A tryptophan is the most distinctive residue of the site this nanobody is designed to cover. It sits beside a histidine at one end of the site, and a helix carrying two glutamates lies nearby. The target is a bacterial uracil-DNA glycosylase-like domain, from a family best known for removing uracil from DNA. Every structure and outcome below is computed rather than measured, and real binding may turn out differently.

Target sequence: MSEPSKLLAEIRRCTLCEGLPLGPRPIVQLDARARILIAGQAPGRLTHAKGVPFDDPSGERLRDWLGVDRATFYDASKFAVVPMGFCFPGSGKSGDLPPRPECAERWREPVLEALPAVALTLVLGRHAMAWHLGLERRATLTSVVEGWRARWPEHLPLPHPSPRNRRWFANNPWFEAEVLPVLRGRVAELLGSG

Starting nanobody sequence: QVQLVESGGGLVQAGGSLRLSCAASGSTFSLGAMGWYRQAPGKQRELVATITRRGNIYYADSVKGRFTISRDNAKNTVYLQMNSLKPEDTAVYYCRHLDYRGKGTKTYWGQGTQVTVSS

Modelled complex:
Amino acid sequence: MSEPSKLLAEIRRCTLCEGLPLGPRPIVQLDARARILIAGQAPGRLTHAKGVPFDDPSGERLRDWLGVDRATFYDASKFAVVPMGFCFPGSGKSGDLPPRPECAERWREPVLEALPAVALTLVLGRHAMAWHLGLERRATLTSVVEGWRARWPEHLPLPHPSPRNRRWFANNPWFEAEVLPVLRGRVAELLGSG
Amino acid sequence: QVQLVESGGGLVQAGGSLRLSCAASGSTFSLGAMGWYRQAPGKQRELVATITRRGNIYYADSVKGRFTISRDNAKNTVYLQMNSLKPEDTAVYYCRHLDYRGKGTKTYWGQGTQVTVSS
């Protein structure tokens, strides 16, 4: 059993967080061969129930941005899917609670150690951006995404691909015009004929 | 605050060898993930090899079997042994340190060292 397979088994047995409303269910995709890391926030309620990350309209949009089908996206040798919190954290009045910080404290370093082949990290949401990009206190999501060239080709900050995020995309047409073609090209290069 | 200094580049005939070194100064007790990237004229910077703090290694397909990455944690230095060099390996080679200890990451880049492989 490879070291990433042992790590994945340990993650799947994790019960570190107290008070998870649906109990622990770590939802990650991890293999040492992965070329691209999806660093999201945490599973939502529906993802917890399905046990499959991004099996929803946001995932369909994300796969369209990447120019890949479901078979490619769920191929662990190509994509690692490792959110900042592995388990559904619960819901508050205005949406899901933030990822549990003890999850990244426990697991983020071993996860990154297990992914030597990753050449591109896609960073979704403020918690992943803080951890992977080192955000300044006043950075807005838009300013971080707009400044994407400073971290390329290793990192790309992304807005959340939810269809509910329509207003952001209408206000930021440069994203689809300038970022997505570069992203699709890079994904094809990393996963392509090699 | 970390500074990375590459050395060992130069001009070499096809089939020859070079050894690149990347020494870190002002660094913490040990380095995180170290990598070598290269950028040929008119091309994007590409990942050549990575070695994590614990020794997990990746090589790009274009260099497998010819290049070897290694690290000396006591000296805060990473090496890239490049054998059987081809003209296509001509590029500026950059050292990259990804420090992921603690509560976040920091990325450091060297200034680069030129490698030129003549036919």
């Amino acid at each position: 059993m490879s070291e990433p397979s042992k790590l994945l088994a340990e993650i799947r047995r994790c019960t570190l967080c107290e008070g998870l409303p649906l109990g622990p269910r770590p939802i990650v995709q991890l293999d040492a061969r992965a070329r691209i890391l999806i660093a999201g926030q945490a599973p939502g309620r529906l993802t917890h129930a399905k046990g499959v990350p991004f099996d929803d309209p946001s995932g369909e949009r994300l796969r369209d941005w990447l120019g890949v089908d479901r078979a490619t996206f769920y191929d662990a040798s190509k994509f690692a899917v490792v959110p900042m919190g592995f388990c559904f954290p619960g819901s508050g009045k205005s949406g899901d609670l933030p990822p549990r910080p003890e999850c990244a404290e426990r697991w983020r370093e071993p996860v990154l150690e297990a992914l030597p082949a990753v050449a591109l990290t896609l960073v979704l949401g403020r918690h992943a951006m803080a951890w992977h990009l080192g955000l300044e206190r006043r950075a807005t999501l838009t300013s971080v995404v707009e400044g994407w060239r400073a971290r390329w080709p290793e990192h790309l900050p992304l807005p959340h691909p939810s269809p509910r995020n329509r207003r952001w995309f209408a206000n930021n047409p440069w994203f689809e015009a300038e970022v997505l073609p570069v992203l699709r090209g890079r994904v094809a290069e990393l996963l392509g004929s090699g | 605050q970390v500074q990375l200094v590459e050395s060992g580049g130069g001009l070499v005939q096809a089939g020859g060898s070079l050894r690149l070194s990347c020494a870190a100064s002002g660094s913490t007790f040990s380095l995180g993930a170290m990598g070598w990237y290269r950028q040929a004229p008119g091309k994007q910077r590409e990942l050549v090899a990575t070695i994590t703090r614990r020794g997990n290694i990746y090589y790009a397909d274009s260099v497998k079997g010819r290049f070897t990455i290694s690290r000396d944690n006591a000296k805060n230095t990473v090496y890239l042994q490049m054998n059987s060099l081809k003209p296509e390996d001509t590029a500026v080679y950059y050292c990259r340190h990804l420090d992921y200890r603690g509560k976040g990451t920091k990325t450091y880049w060297g200034q680069g060292t030129q490698v030129t492989v003549s036919s």

Residues are numbered along each chain as shown. On the target, the tryptophan is Trp131, its neighbour is His132, and the two glutamates are Glu109 and Glu113. A loop running through Pro116 and Ala117 completes the central surface, with Arg35 at its edge. In the starting model, the binder's second CDR loop (CDR2) covers Glu113 and Pro116. Its third (CDR3) reaches Trp131 through Thr105 and the glutamate helix through Tyr100. Several framework residues touch the region around Trp152 and Glu154.

The starting design is the first current lead. A candidate replaces it only if it is predicted to bind better.

### Candidate 1: Asn56 to Ile with Thr105 to Ile

Would ordering Asn56 to Ile together with Thr105 to Ile give me a better binder than I have now?

Result: No, a much worse binder is predicted. In the current lead, the side chain of Asn56, in CDR2, hydrogen-bonds to the backbone of target Glu113 and rests against Pro116. Thr105, in CDR3, bonds to Trp131 and His132 and touches the Trp131 ring. With both mutations the model finds no reliable placement, so no new contacts can be read. A likely reason is that isoleucine's side chain cannot form hydrogen bonds, but the two changes cannot be judged separately. The lead stays as it was.

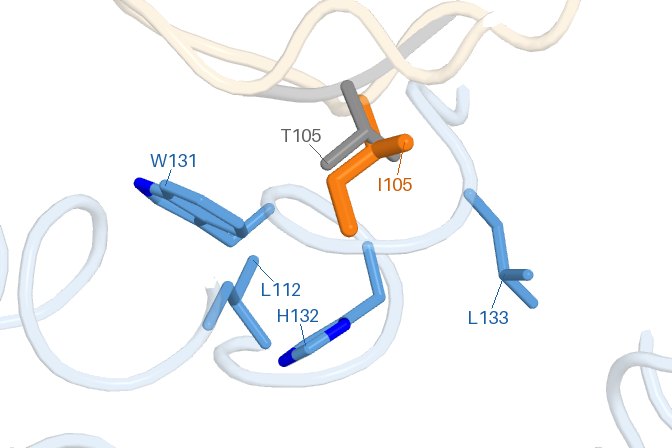
Close-up of Thr105 to Ile, with the old side chain gray, the new one orange, and target residues Leu112, Trp131, His132 and Leu133 blue. Dashes in these pictures mark polar contacts in a single prediction; only those that persist from model to model count as bonds in the text.

### Candidate 2: Tyr58 to Ala

When you have a moment, I would like to know how the Tyr58 to Ala variant compares with the running best in its affinity for the target.

Result: It is predicted to fall short of the current lead. Tyr58, in CDR2, hydrogen-bonds to target Arg35 and lies against Arg35, Pro116 and Ala117. Alanine still touches Pro116 and Ala117 but loses Arg35 altogether. Elsewhere, Thr105 gains contact with His132, while Gln44 loses its bond to Trp152 and Thr50 its contact with Pro116. The probable cause is size: alanine is too small to replace the broad tyrosine ring. The mutation is not kept.

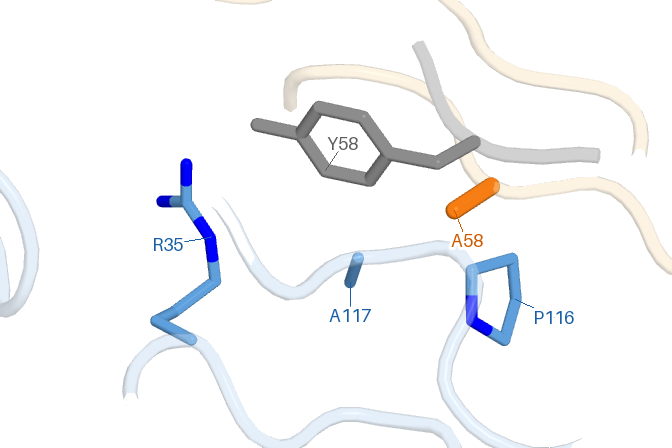
Close-up of Tyr58 to Ala, with target residues Arg35, Pro116 and Ala117.

### Candidate 3: Ala33 to Arg

Rate Ala33 to Arg as positive, negative, or null for affinity.

Result: Positive, most likely, by a plain margin. Ala33, in CDR1, has no steady contact with the target. The arginine side chain hydrogen-bonds to the backbone of target Leu112, Leu115 and Pro116, and also rests against Pro116. The whole pose shifts: Gly104 and Thr105 gain backbone bonds to Trp131 and His132, while Gln44 and Thr50 lose some of their contacts. The gain plausibly comes from a long, polar side chain reaching backbone groups that alanine cannot. Arg33 is carried forward in the new lead.

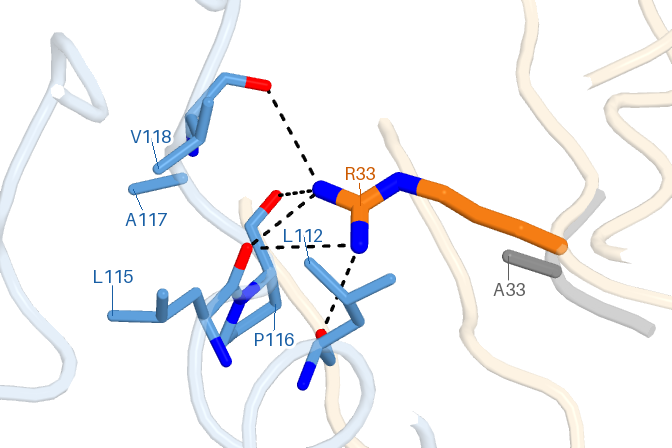
Close-up of Ala33 to Arg, with target residues Leu112, Leu115, Pro116, Ala117 and Val118.

### Candidate 4: Arg53 to Trp

Does Arg53 to Trp do anything to binding at all?

Result: Yes, it is predicted to weaken it severely. In the lead, Arg53, in CDR2, forms a salt bridge with target Glu109, and its backbone bonds to Glu113. Tryptophan keeps that backbone bond and even adds a side-chain hydrogen bond and close contact with Glu113, but the salt bridge is gone. Another is lost at a distance, between the binder's Arg96 and target Glu154. A reasonable inference is that giving up a positive charge beside two glutamates costs more than the new contacts repay. Arg53 stays.

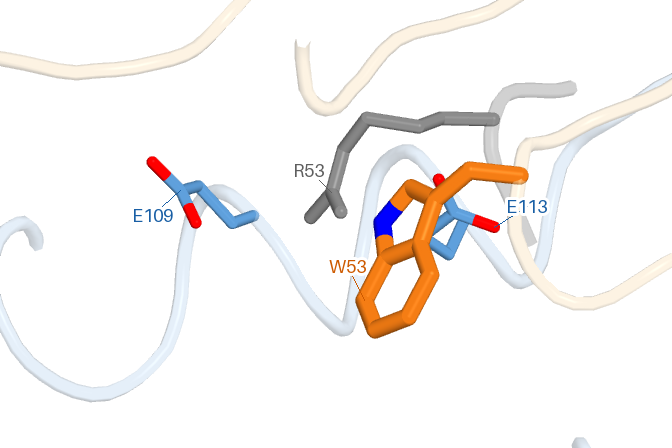
Close-up of Arg53 to Trp, with target residues Glu109 and Glu113.

### Candidate 5: Arg54 to Ser

What would you expect if Arg54 to Ser were applied to the binder and then tested against the target?

Result: Expect stronger binding, probably, by a plain margin. Arg54, next along CDR2, forms a salt bridge with target Glu109, touches Pro110 and Glu113, and bonds to Glu113 through its backbone. Serine gives up the salt bridge and the wider contact. It keeps the backbone bond and adds a side-chain hydrogen bond to Glu113. On contact alone this looks like a loss, so the contacts do not fully explain the gain; a small polar group may simply suit this spot better than a bulky charged one. Ser54 joins Arg33 in the lead.

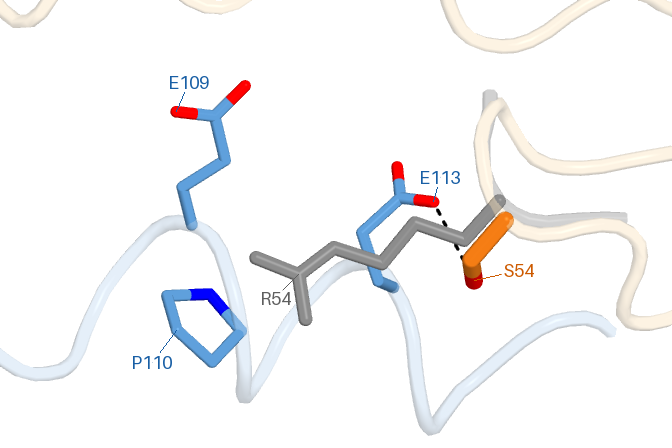
Close-up of Arg54 to Ser, with target residues Glu109, Pro110 and Glu113.

### Candidate 6: Ser54 to Thr with Tyr58 to Leu

With Ser54 to Thr and Tyr58 to Leu together, is binding to the target tightened or loosened?

Result: Loosened, by the look of the prediction, and by a large margin. At stake are Ser54's bonds to target Glu113 and Tyr58's contacts with Arg35, Pro116 and Ala117. The model gives no trustworthy pose for the pair, so what replaces them is unknown. Leucine is greasy but has neither a ring nor a hydroxyl, which may be part of the problem. How much the threonine contributes cannot be told. Both mutations are dropped.

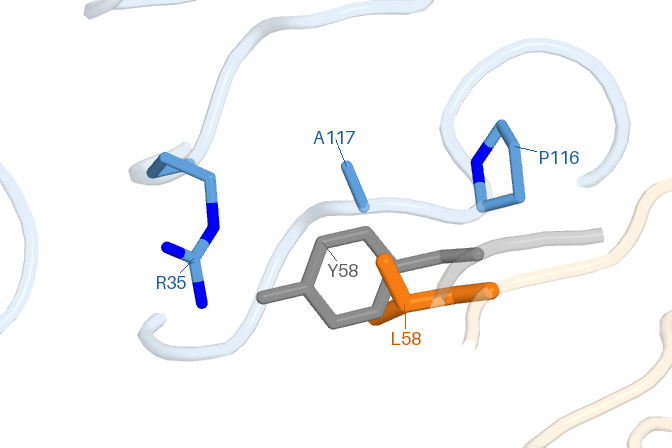
Close-up of Tyr58 to Leu, with target residues Arg35, Pro116 and Ala117.

### Candidate 7: Tyr58 to Asn

Would ordering Tyr58 to Asn give me a better binder than I have now?

Result: No, a much worse binder is predicted. This mutation stands alone, so the loss belongs to position 58. Tyrosine bonds to target Arg35 and covers Pro116 and Ala117; with asparagine, the model cannot place the binder dependably. Asparagine can form hydrogen bonds, so polarity by itself does not appear to be enough here. The missing aromatic surface is the likelier cause. Tyr58 remains.

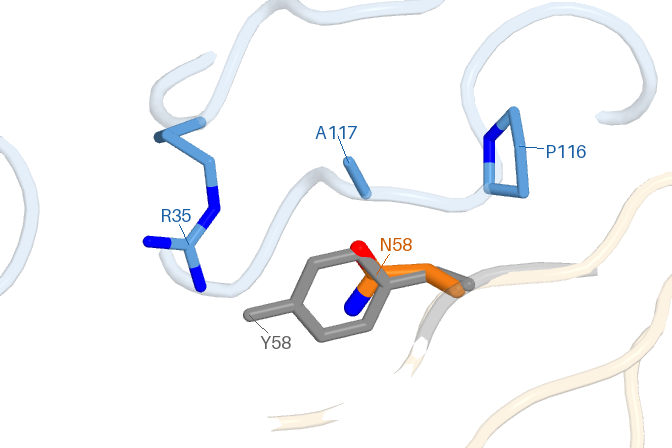
Close-up of Tyr58 to Asn, with target residues Arg35, Pro116 and Ala117.

### Candidate 8: Gly104 to Val with Thr105 to Gln

When you have a moment, I would like to know how the variant with Gly104 to Val and Thr105 to Gln compares with the running best in its affinity for the target.

Result: It is predicted to outperform the current lead plainly. Both residues sit in CDR3. Gly104 gives up its backbone bonds to target Ala130 and Trp131, and Val104 makes only slight contact there. Gln105 bonds through its backbone to Trp131, lies against Trp131 and His132, and uses its side chain to bond to the His132 backbone and to His155. Around Glu154, the binder's Arg45 gains a salt bridge while Arg96 loses one. Glutamine's longer polar side chain probably helps it reach His155, though the pair was tried only together. Both mutations are carried forward.

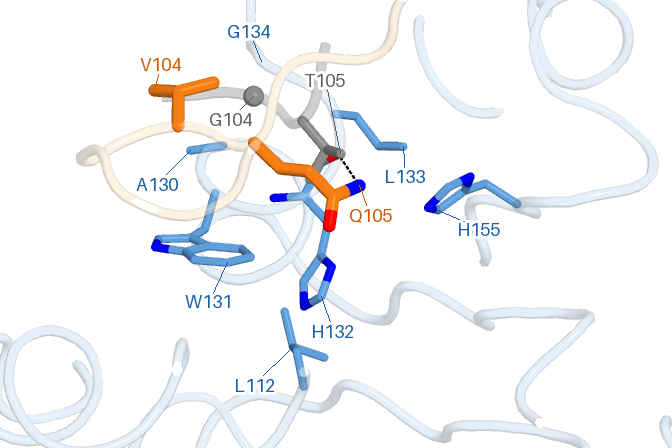
Close-up of Thr105 to Gln and Gly104 to Val, with target residues Leu112, Ala130, Trp131, His132, Leu133, Gly134 and His155.

### Candidate 9: Arg53 to Tyr with Tyr100 to Phe

Rate Arg53 to Tyr combined with Tyr100 to Phe as positive, negative, or null for affinity.

Result: Negative, most likely, and strongly so. In the present lead, Arg53 shows only its backbone bond to target Glu113, and Tyr53 keeps it. Tyr100, in CDR3, touches Glu109, Leu112, Glu113 and Trp131 and hydrogen-bonds to Glu113. Phe100 still reaches Glu109, Leu112 and Trp131 but loses Glu113. Phenylalanine has no hydroxyl to make that bond, which may matter, but the loss of arginine's charge could matter as well. The pair does not separate them, and neither mutation is kept.

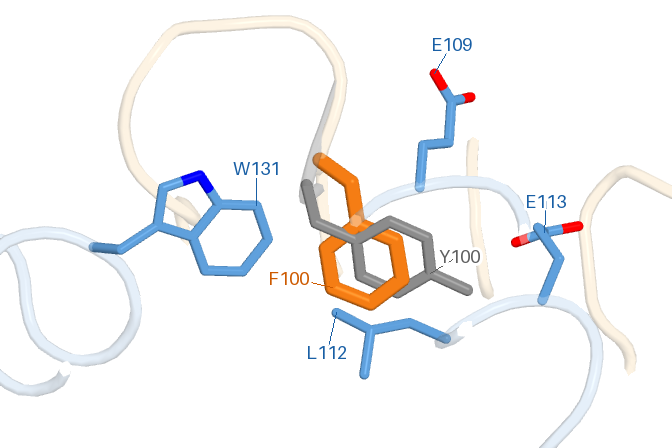
Close-up of Tyr100 to Phe, with target residues Glu109, Leu112, Glu113 and Trp131.

### Candidate 10: Tyr58 to Phe

Does Tyr58 to Phe do anything to binding at all?

Result: Not really; the prediction is neutral. Phe58 loses the hydrogen bond to target Arg35 but still lies against Arg35, Pro116 and Ala117. Elsewhere, the binder's Arg101 loses contact with Glu109. Since phenylalanine is tyrosine without the hydroxyl, the ring seems to do most of the work at this position. With no predicted gain, the lead keeps Tyr58.

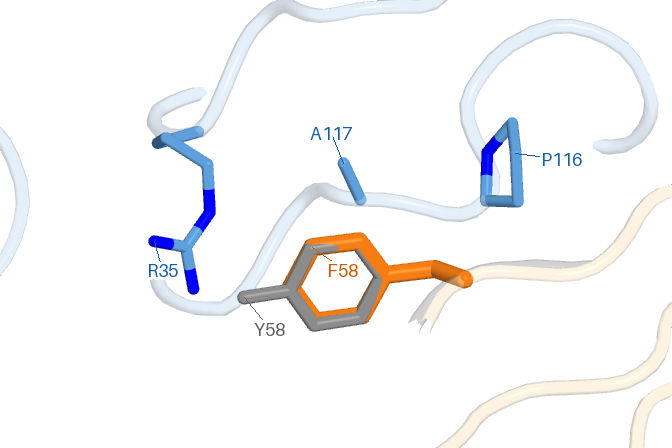
Close-up of Tyr58 to Phe, with target residues Arg35, Pro116 and Ala117.

### Candidate 11: Thr52 to Ser with Ser54 to Tyr

What would you expect if Thr52 to Ser and Ser54 to Tyr were applied to the binder together and then tested against the target?

Result: Expect much weaker binding, likely. Thr52, in CDR2, hydrogen-bonds to target Glu113 and touches Glu113 and Pro116, while Ser54 bonds to Glu113 through both backbone and side chain. The model does not settle on a pose for the double variant, so the fate of these contacts is unknown. Tyrosine is far bulkier than serine and may crowd the loop, but the change at Thr52 could also contribute. The lead is unchanged.

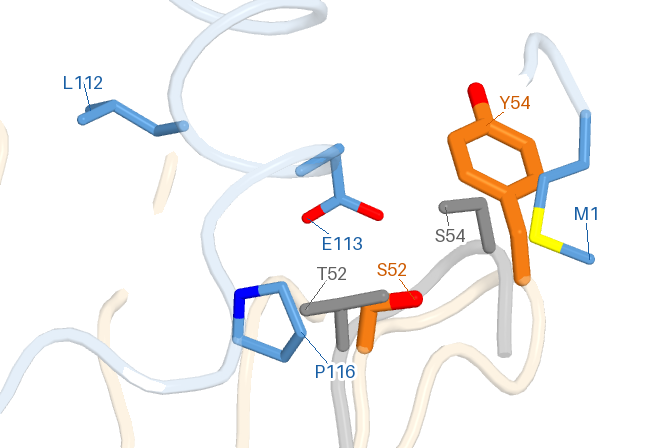
Close-up of Ser54 to Tyr and Thr52 to Ser, laid onto the earlier design's pose, with target residues Met1, Leu112, Glu113 and Pro116.

### Candidate 12: Arg33 to Leu with Tyr58 to Gln

With Arg33 to Leu and Tyr58 to Gln together, is binding to the target tightened or loosened?

Result: Loosened, by the look of the prediction, and heavily. Arg33 bonds to the backbone of target Leu112, Leu115 and Pro116, and Tyr58 covers Arg35, Pro116 and Ala117. No dependable pose emerges for the variant. Leucine cannot make arginine's hydrogen bonds, and glutamine has no aromatic ring, so either change could plausibly do harm. Their shares cannot be separated. Arg33 and Tyr58 both stay.

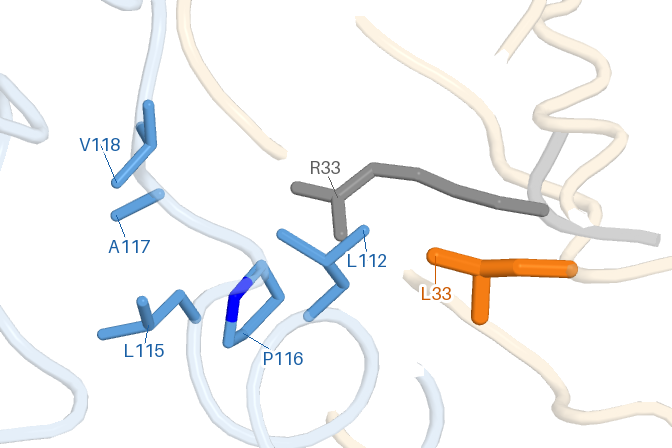
Close-up of Arg33 to Leu, with target residues Leu112, Leu115, Pro116, Ala117 and Val118.

### Candidate 13: Thr52 to Ser with Asn56 to Arg

Would ordering Thr52 to Ser together with Asn56 to Arg give me a better binder than I have now?

Result: No, a much worse binder is predicted. Thr52 and Asn56 both hydrogen-bond to target Glu113, Asn56 to its backbone, and both touch Pro116. The variant again has no pose that can be trusted. Arginine is much larger than asparagine, so it may not fit where asparagine does, but the serine change clouds the reading. Neither mutation is adopted.

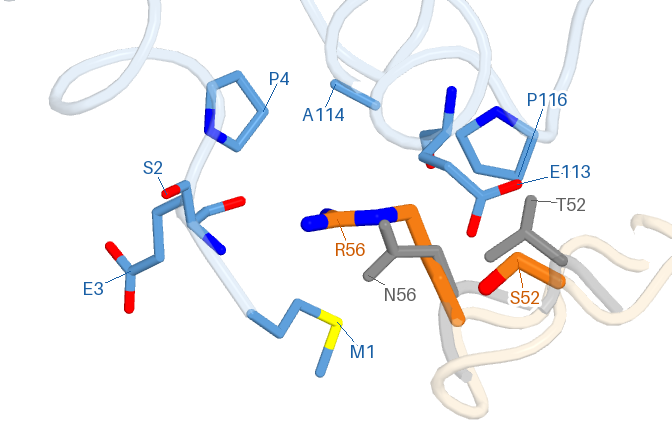
Close-up of Asn56 to Arg and Thr52 to Ser, laid onto the earlier design's pose, with target residues Met1, Ser2, Glu3, Pro4, Glu113, Ala114 and Pro116.

### Candidate 14: Gln105 to Pro

When you have a moment, I would like to know how the Gln105 to Pro variant compares with the running best in its affinity for the target.

Result: It is predicted to fall plainly short of the current lead. Pro105 still touches target Trp131 and His132, but every hydrogen bond made by Gln105 disappears, including those to Trp131, the His132 backbone and His155. Tyr100 also loses contact with Glu113, and Arg101 with Glu109. Proline's side chain has no polar group, so contact with the ring alone probably cannot make up the difference. Gln105 stays.

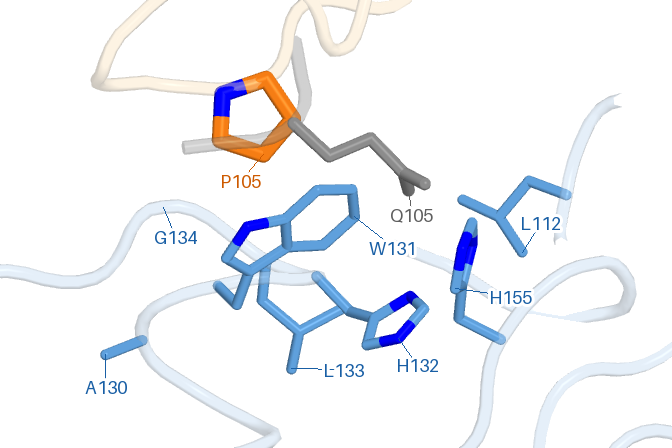
Close-up of Gln105 to Pro, with target residues Leu112, Ala130, Trp131, His132, Leu133, Gly134 and His155.

### Candidate 15: Thr50 to Val

Rate Thr50 to Val as positive, negative, or null for affinity.

Result: Null, most likely. Thr50, in CDR2, hydrogen-bonds to the backbone of target Pro116 and rests against that residue. Valine loses the bond but keeps the contact. The two side chains are close in size, so the preserved contact may be what counts, with the bond adding little. The lead keeps Thr50.

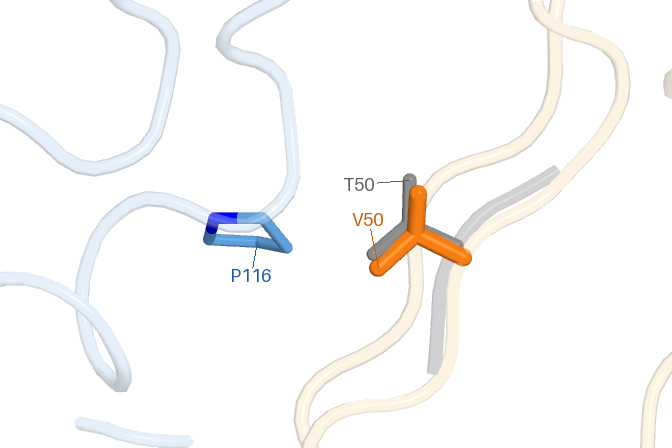
Close-up of Thr50 to Val, with target residue Pro116.

### The overall best

The best design is the lead that came out of candidate 8. It differs from the start by Ala33 to Arg, Arg54 to Ser, Gly104 to Val and Thr105 to Gln, and is predicted to bind far better than the starting nanobody.

Final nanobody sequence: QVQLVESGGGLVQAGGSLRLSCAASGSTFSLGRMGWYRQAPGKQRELVATITRSGNIYYADSVKGRFTISRDNAKNTVYLQMNSLKPEDTAVYYCRHLDYRGKVQKTYWGQGTQVTVSS

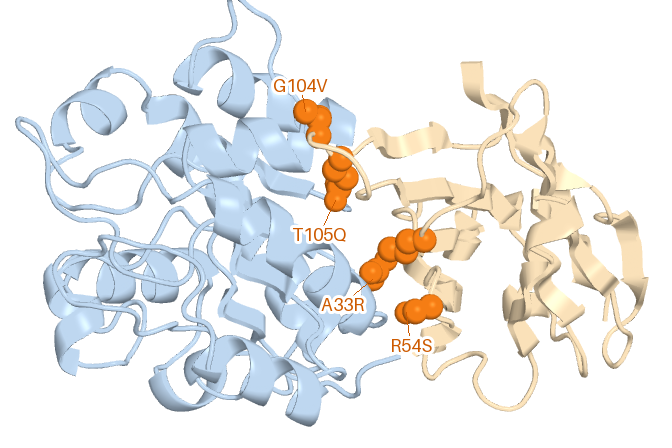
The whole final complex, with the target pale blue, the binder pale orange, and the side chains that differ from the start shown as orange spheres.

### What this target wants from a binder

The predictions favor an aromatic residue at binder position 58, against target Arg35, Pro116 and Ala117. Tyrosine and phenylalanine come out level, while alanine and asparagine each lose ground on their own. At position 33 they favor a long side chain able to hydrogen-bond to the backbone of the Leu112 to Pro116 stretch, as arginine does.

Around target Glu113, they favor arginine at 53 and a small polar serine at 54. Positive charge is not helpful everywhere near the glutamates, since position 54 improves without it. Thr52, Asn56 and Tyr100 are best left alone, although their replacements were tried only in pairs and the individual costs are uncertain. Position 50 is more forgiving: threonine and valine are predicted to do equally well.

Beside Trp131, a residue that combines contact with hydrogen bonding looks best at position 105. Glutamine does this, and proline loses the bonds. The separate value of Val104 remains unknown.

The main things to avoid are losing the ring at 58, replacing Arg53 with a large aromatic, and giving up hydrogen bonds at 105 for contact alone.